# Mutating a nanobody against a putative invertase inhibitor

The target is a putative invertase inhibitor from Proteaceae.

Target sequence: MERVLTHIVDADIINDTCQKTTQGDKNVHLDFCVKVLGEDPKSHIADLQGLGIIPLNLIKSNATNIGSRIRQLLNDQTVAPDVKKGLQACQKTYSNASSNIKEAIGAFNSKDYNTANVKVSAVMDASSNCEDGFKGLKSPLTAEKNSFFQLIAIALAITKMV

Starting nanobody, numbered sequentially: QVQLQESGGGLVQAGGSLRLSCAASGSTDSILTMGWYRQAPGKQRELVAVIAGRSTYYADSVKGRFTISRDNAKNTVYLQMDSLRPEDTAVYYCNALALGKLLKRYWGQGTQVTVSS

Modelled complex:
Amino acid sequence: MERVLTHIVDADIINDTCQKTTQGDKNVHLDFCVKVLGEDPKSHIADLQGLGIIPLNLIKSNATNIGSRIRQLLNDQTVAPDVKKGLQACQKTYSNASSNIKEAIGAFNSKDYNTANVKVSAVMDASSNCEDGFKGLKSPLTAEKNSFFQLIAIALAITKMV
Amino acid sequence: QVQLQESGGGLVQAGGSLRLSCAASGSTDSILTMGWYRQAPGKQRELVAVIAGRSTYYADSVKGRFTISRDNAKNTVYLQMDSLRPEDTAVYYCNALALGKLLKRYWGQGTQVTVSS
């Protein structure tokens, strides 16, 4: 009986993963976590390793999108010069994030979860440093940053569960 | 809270085609993904296809032969099954993954597909 229910477990594994993630990080919202993991079609066949690929791919695409957003803002004449200084420092961060996440995906697929954790942690630290550069200013990246950090926290939690 | 009703199963000769339909009712706004699983006699239930927005996923055994699609106005998902083989014989189950406070999976009753050689 219990073993018949385990193959419909992809909802249960996602719910458990997200509950553990939000217990470890108050900035991760449960509804965000379950929606992000649940809306990917590959979650239907996911074991815990397969679930970890979902946030890694999203971090990669979001780093690219944030990089594009930064280039747009750097070309916007209405953006203040001190905000542009912060954006220039962040530009390298999100370019490096794409490379680090590509390496994390490769490591995760090879079951080298320690390397994946290190690479994702480096992205989180660099992105946090980027946002610290806007202290005293209104960050132009707040919405993008909030989603990005939650995806990172989900990925890090999964690297520790496998 | 979500109800699923399959239709379109039946008997078909190898090489033939069938189109399955799955109509969703109830709390349909909460549905994130819909898909099809199948269970052949003596085998475990396996994933066939999933659709989530415009993203799709197919089991390797059906890629190129089956197409999943969705009509959002009718809350209906379709499985177009072409080039059918005897090994496609199974009960086909529609499912939906819905978001409430947590995720919950819903199943239809199943529809029989039989492919004769």

All structures and effects on binding here are computed rather than measured, so they may be mistaken.

## Mutant 1: S55D

Ser55, in the nanobody's CDR2, rests against the target's Pro41. Changing it to aspartate brings a predicted gain, and the mutant becomes the incumbent, the best design so far.

Asp55 keeps the Pro41 contact. In CDR3, Leu102 reaches the target's Gln19, while Arg105 lies less snugly against the target's His44. The aspartate finds no new partner, so the contacts leave the gain largely unexplained.

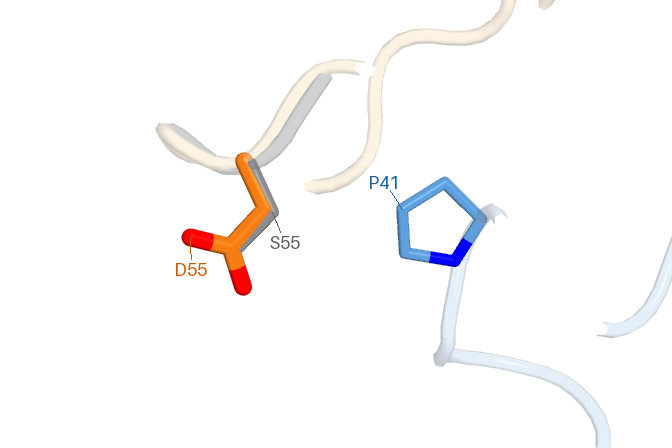
S55D beside Pro41, with the old side chain in gray, the new one in orange and the target in blue. Dashes in these pictures mark polar contacts in a single prediction; the discussion ignores those that don't recur across predictions.

## Mutant 2: V50L and D55E

Both mutations lengthen a CDR2 side chain. Val50 sits against the target's Pro41 and His44, and Asp55 against Pro41. The predicted effect is negative, so the incumbent stays.

Both new residues keep those partners, and the binder's Leu97 gains contact with His44. However, Glu55 approaches the target's like-charged Asp40, and the binder's Thr33 loses its contact with Glu39 and its hydrogen bond to His44. The extra bulk may disturb a close fit, though neither mutation can be blamed alone.

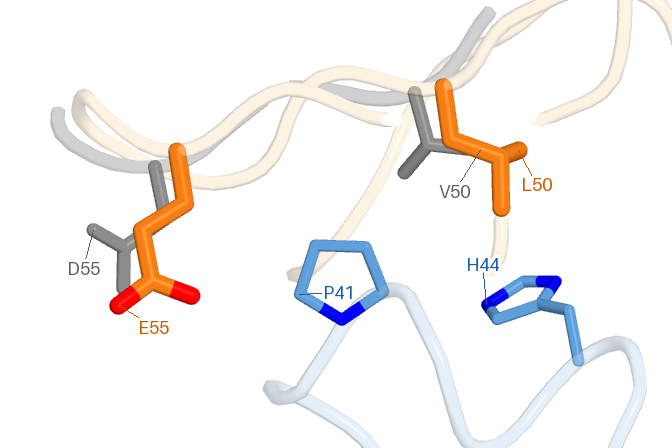
V50L and D55E with the target's Pro41 and His44.

## Mutant 3: T33N

Thr33, in CDR1, touches the target's Glu39 and His44 and hydrogen-bonds to the histidine. Asparagine here produces a large predicted loss and is dropped.

The mutant has no reliably modelled placement on the target. Asparagine can also hydrogen-bond, but it reaches farther and lacks threonine's methyl group, so the site may depend on shape as well as polarity.

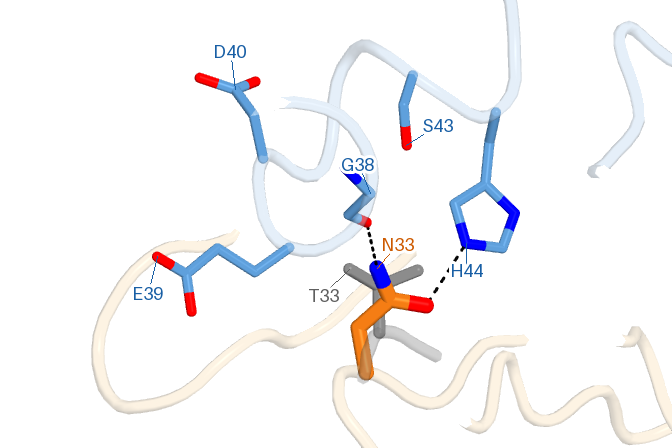
T33N with the target's Gly38, Glu39, Asp40, Ser43 and His44.

## Mutant 4: L32Y

Leu32, also in CDR1, lies across the target's Lys35, Gly38 and Glu39. With tyrosine in its place, the predicted effect is strongly negative, and leucine stays.

Again the binding arrangement is uncertain. Glycine has no side chain, so Gly38 leaves a shallow patch on its helix that may suit leucine better than a broad aromatic ring.

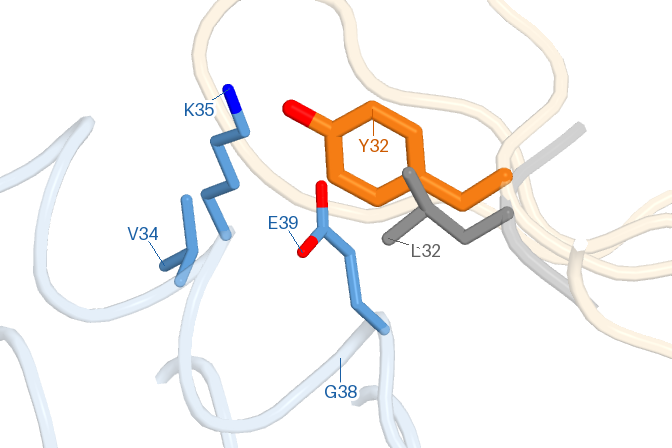
L32Y with the target's Val34, Lys35, Gly38 and Glu39.

## Mutant 5: A52G and Y57A

In CDR2, Ala52 contacts the target's Pro41, and Tyr57 covers Pro41, Lys42 and Ile45. Shrinking both leaves predicted binding about the same, and the incumbent holds.

Gly52 only grazes Glu39 and Pro41, Ala57 retains just Pro41, and the binder's Asp55 now lies near the target's Asp40. The tyrosine ring appears dispensable, unless the glycine offsets its removal.

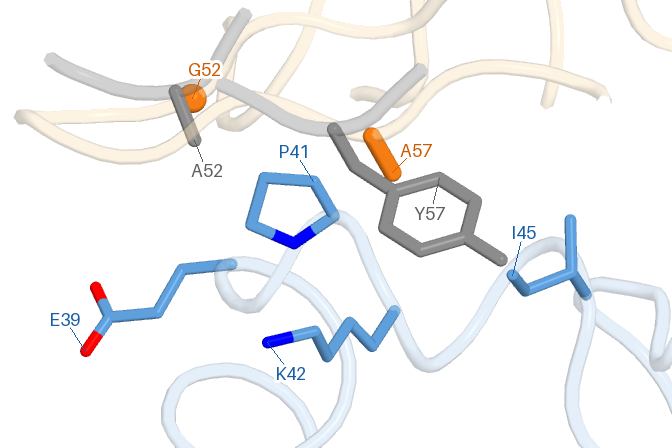
A52G and Y57A with the target's Glu39, Pro41, Lys42 and Ile45.

## Mutant 6: L32I and R105G

Leu32 spans the target's Lys35, Gly38 and Glu39, while Arg105 in CDR3 hydrogen-bonds to His44. The pair gives a large predicted loss and is discarded.

No dependable complex emerges. Isoleucine branches nearer the backbone than leucine and may fit poorly, while glycine may loosen CDR3. This mutant cannot separate those possibilities.

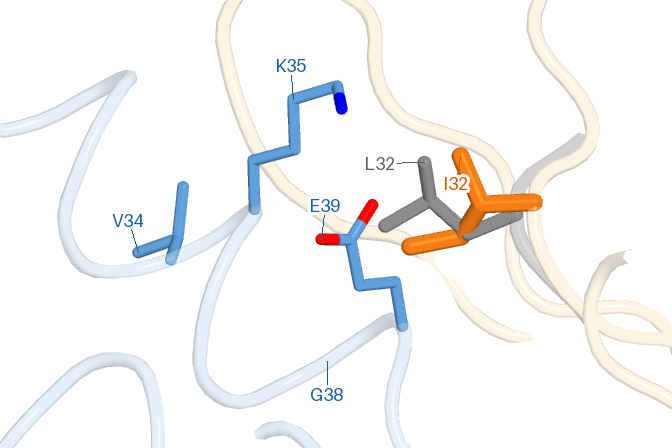
L32I, laid onto the earlier design's pose, with the target's Val34, Lys35, Gly38 and Glu39.

## Mutant 7: A52G and Y57L

These mutations return to Ala52, against the target's Pro41, and Tyr57, against Pro41, Lys42 and Ile45. The result is a predicted gain, and both join S55D in the new incumbent.

Gly52 again brushes Glu39 and Pro41, while Leu57 contacts Pro41 and Ile45. Only position 57 differs from mutant 5, so leucine is favored over alanine, probably because it reaches the hydrophobic Ile45. The glycine's own contribution remains unknown. Asp55 lies near Asp40 here too, so that like-charge pairing seems tolerable.

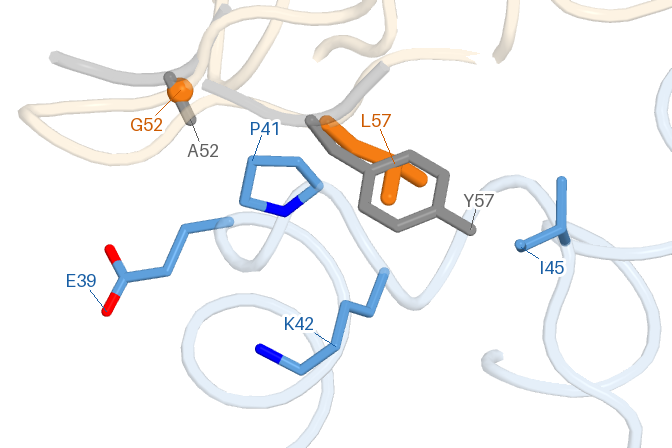
A52G and Y57L with the target's Glu39, Pro41, Lys42 and Ile45.

## Mutant 8: I51P

Ile51, in CDR2, makes only marginal contact with the target's Pro41. Proline carries a large predicted loss, leaving the incumbent in place.

The contact stays marginal, and the binder's Leu57 even adds the target's Lys42, so the interface does not explain the result. Proline restricts the backbone and lacks an amide hydrogen, which may disrupt the strand leading into CDR2.

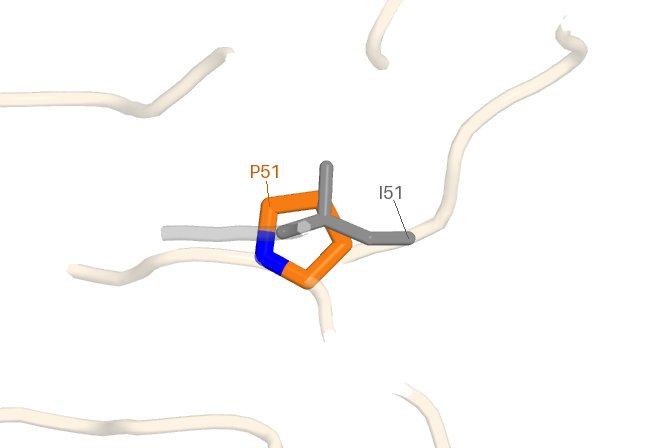
I51P, with no target residue close enough to be drawn.

## Mutant 9: R105A

Arg105 hydrogen-bonds from CDR3 to the target's His44. Trimming it to alanine yields a large predicted gain, and this mutant takes over as the incumbent.

Ala105 itself just skims the target's Val9 and Ala11, and the binder's Leu102 loses Gln19. The new contacts come from the framework: Tyr37 and Arg45 both meet the target's Ile8, and Tyr37 hydrogen-bonds to the backbone of Val9. The long arginine probably kept this target loop from settling against the nanobody. Losing its hydrogen bond is therefore an unlikely explanation for mutant 6.

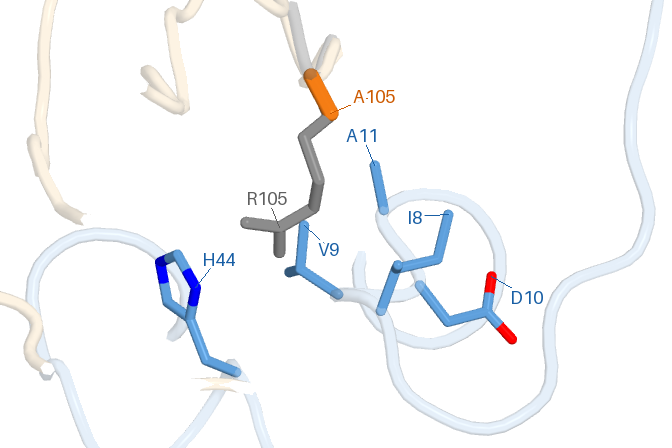
R105A with the target's Ile8, Val9, Asp10, Ala11 and His44.

## Mutant 10: T56S

Thr56, in CDR2, lightly brushes the target's Pro41. With serine, the predicted effect is neutral, and the mutation is not kept.

Ser56 is just as peripheral, although the binder's Tyr37 adds contact with the target's Val9. The threonine's methyl group appears to matter little.

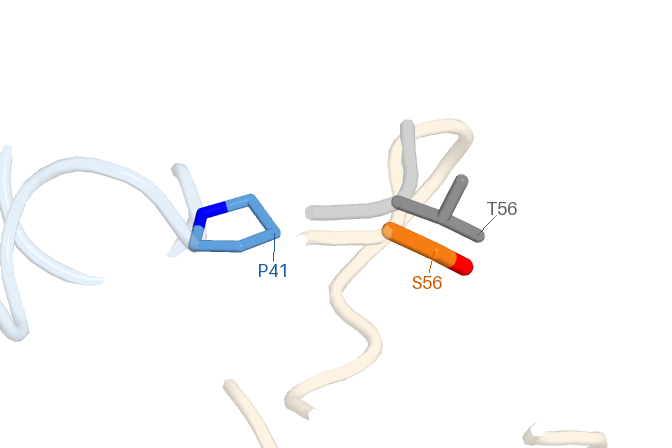
T56S beside the target's Pro41.

## Mutant 11: L32E

This mutation puts a negative charge on Leu32's site against the target's Lys35, Gly38 and Glu39. A large predicted loss follows, and the incumbent is unchanged.

Glu32 is modelled at a different part of the target, forming a salt bridge with Arg69 near the like-charged Glu144. Losing the hydrophobic side chain and bringing a charge toward Glu39 may make the original site unfavorable. A new salt bridge means little if the established fit is given up.

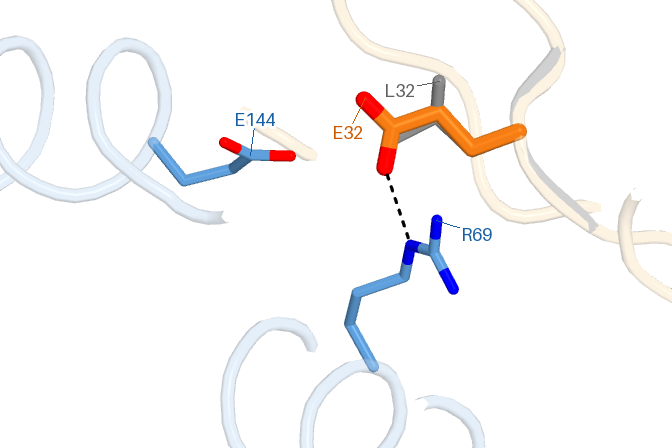
L32E with the target's Arg69 and Glu144, with the old binder laid onto the new pose.

## Mutant 12: G52P

Gly52 sits at the fringe of the target's Glu39 and Pro41. For proline, the predicted effect is strongly negative, so glycine remains.

Pro52 makes fuller contact with Pro41, but the binder's Asp55 leaves both Pro41 and Asp40. The rigid ring probably reshapes CDR2 in a way that alanine and glycine do not.

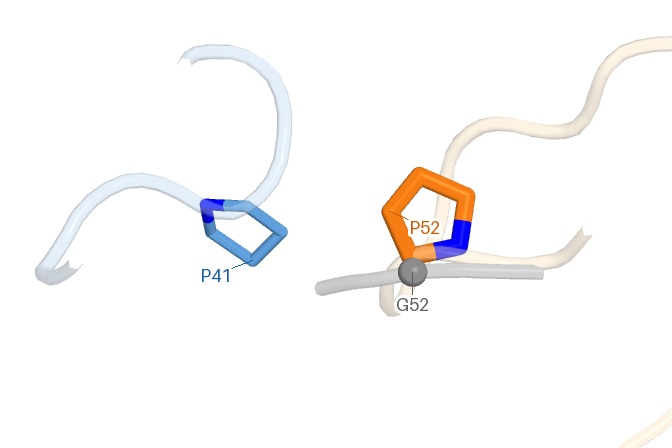
G52P with the target's Pro41, with the old binder laid onto the new pose.

## Mutant 13: L32F and D55P

Leu32 covers the target's Lys35, Gly38 and Glu39, and Asp55 touches Pro41 near Asp40. Replacing both causes a large predicted loss, and neither mutation is carried forward.

The complex cannot be modelled with confidence. Phenylalanine may misfit as tyrosine seems to, and proline may distort CDR2, so either could be responsible.

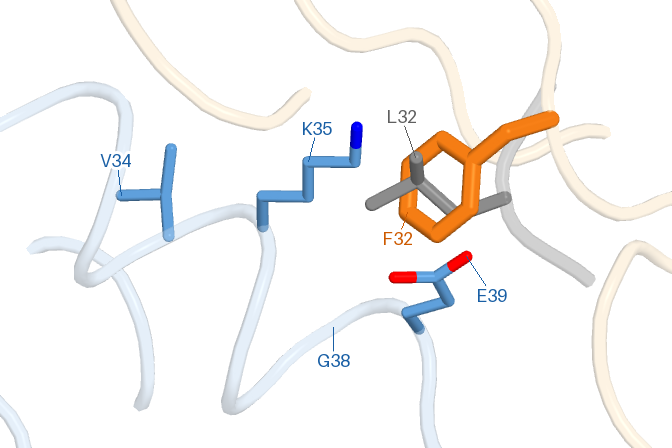
L32F with the target's Val34, Lys35, Gly38 and Glu39.

## Mutant 14: L32M and K104L

Leu32, on the target's Lys35, Gly38 and Glu39, changes together with CDR3's Lys104, which only grazes Ala11. The predicted effect is sharply negative, and the incumbent stands.

Met32 keeps leucine's partners and adds Val34, while Leu104 has no consistent contact with the target. These contacts do not account for so large a loss. Methionine's flexibility or the replacement of a charged residue with a greasy one could contribute.

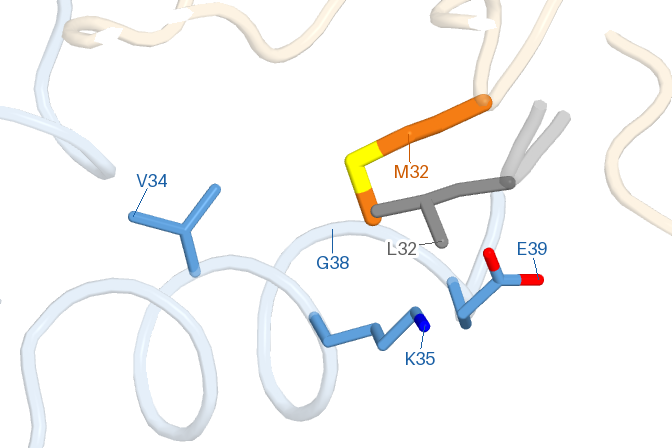
L32M with the target's Val34, Lys35, Gly38 and Glu39.

## Mutant 15: G53R

Gly53, in CDR2, has only glancing contact with the target's Glu39. Arginine leaves predicted binding essentially unchanged and is not adopted.

Despite their opposite charges, Arg53 and Glu39 form no salt bridge, and their contact stays faint. The side chain probably points toward solvent.

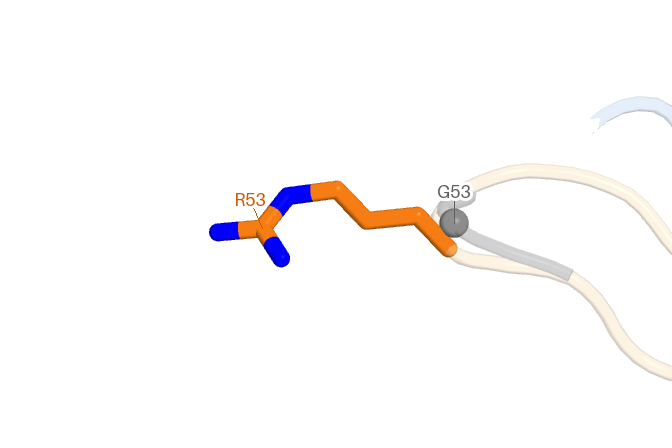
G53R, with no target residue close enough to be drawn.

## The resulting design

Mutant 9 is the best overall. It carries A52G, S55D, Y57L and R105A, and shows a large predicted gain over the start, with a confidently modelled interface.

Final sequence: QVQLQESGGGLVQAGGSLRLSCAASGSTDSILTMGWYRQAPGKQRELVAVIGGRDTLYADSVKGRFTISRDNAKNTVYLQMDSLRPEDTAVYYCNALALGKLLKAYWGQGTQVTVSS

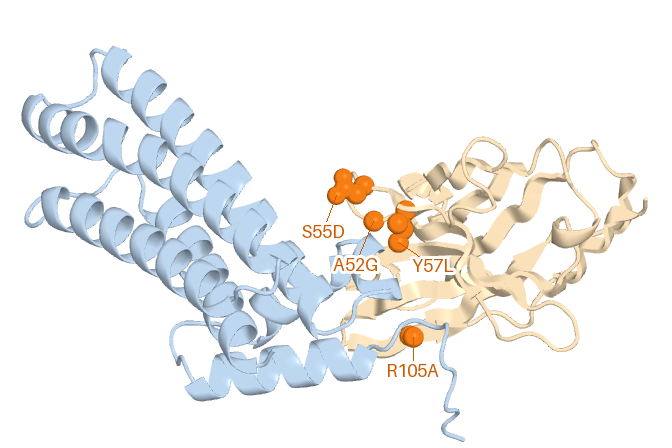
The final complex, with the target in pale blue, the binder in pale orange and the side chains that differ from the start as orange spheres.

## What this target wants from a binder

The predictions favor a close, largely hydrophobic fit along the target's Val34 to Ile45 stretch. In CDR1, they favor leucine at 32 over Gly38, and threonine at 33, hydrogen-bonded to His44. Every mutant altering either position brings a large predicted loss, although some also carry a second mutation.

Around the target's Pro41, the favored CDR2 has valine at 50, a small residue at 52, aspartate at 55 and leucine at 57 to reach Ile45. Positions 53 and 56 tolerate the changes tried. In CDR3, Leu97, Leu99, Leu102 and Leu103 supply further contacts, including Val34 and Asn15 on the target, but are not tested by mutation.

The clearest predicted gain comes from alanine at 105, which appears to let framework residues Tyr37, Arg45 and Trp107 meet the target's loop at Ile8. The predictions disfavor returning arginine to that position, placing proline at 51 or 52, lengthening 50 and 55 together, and putting tyrosine or glutamate at 32.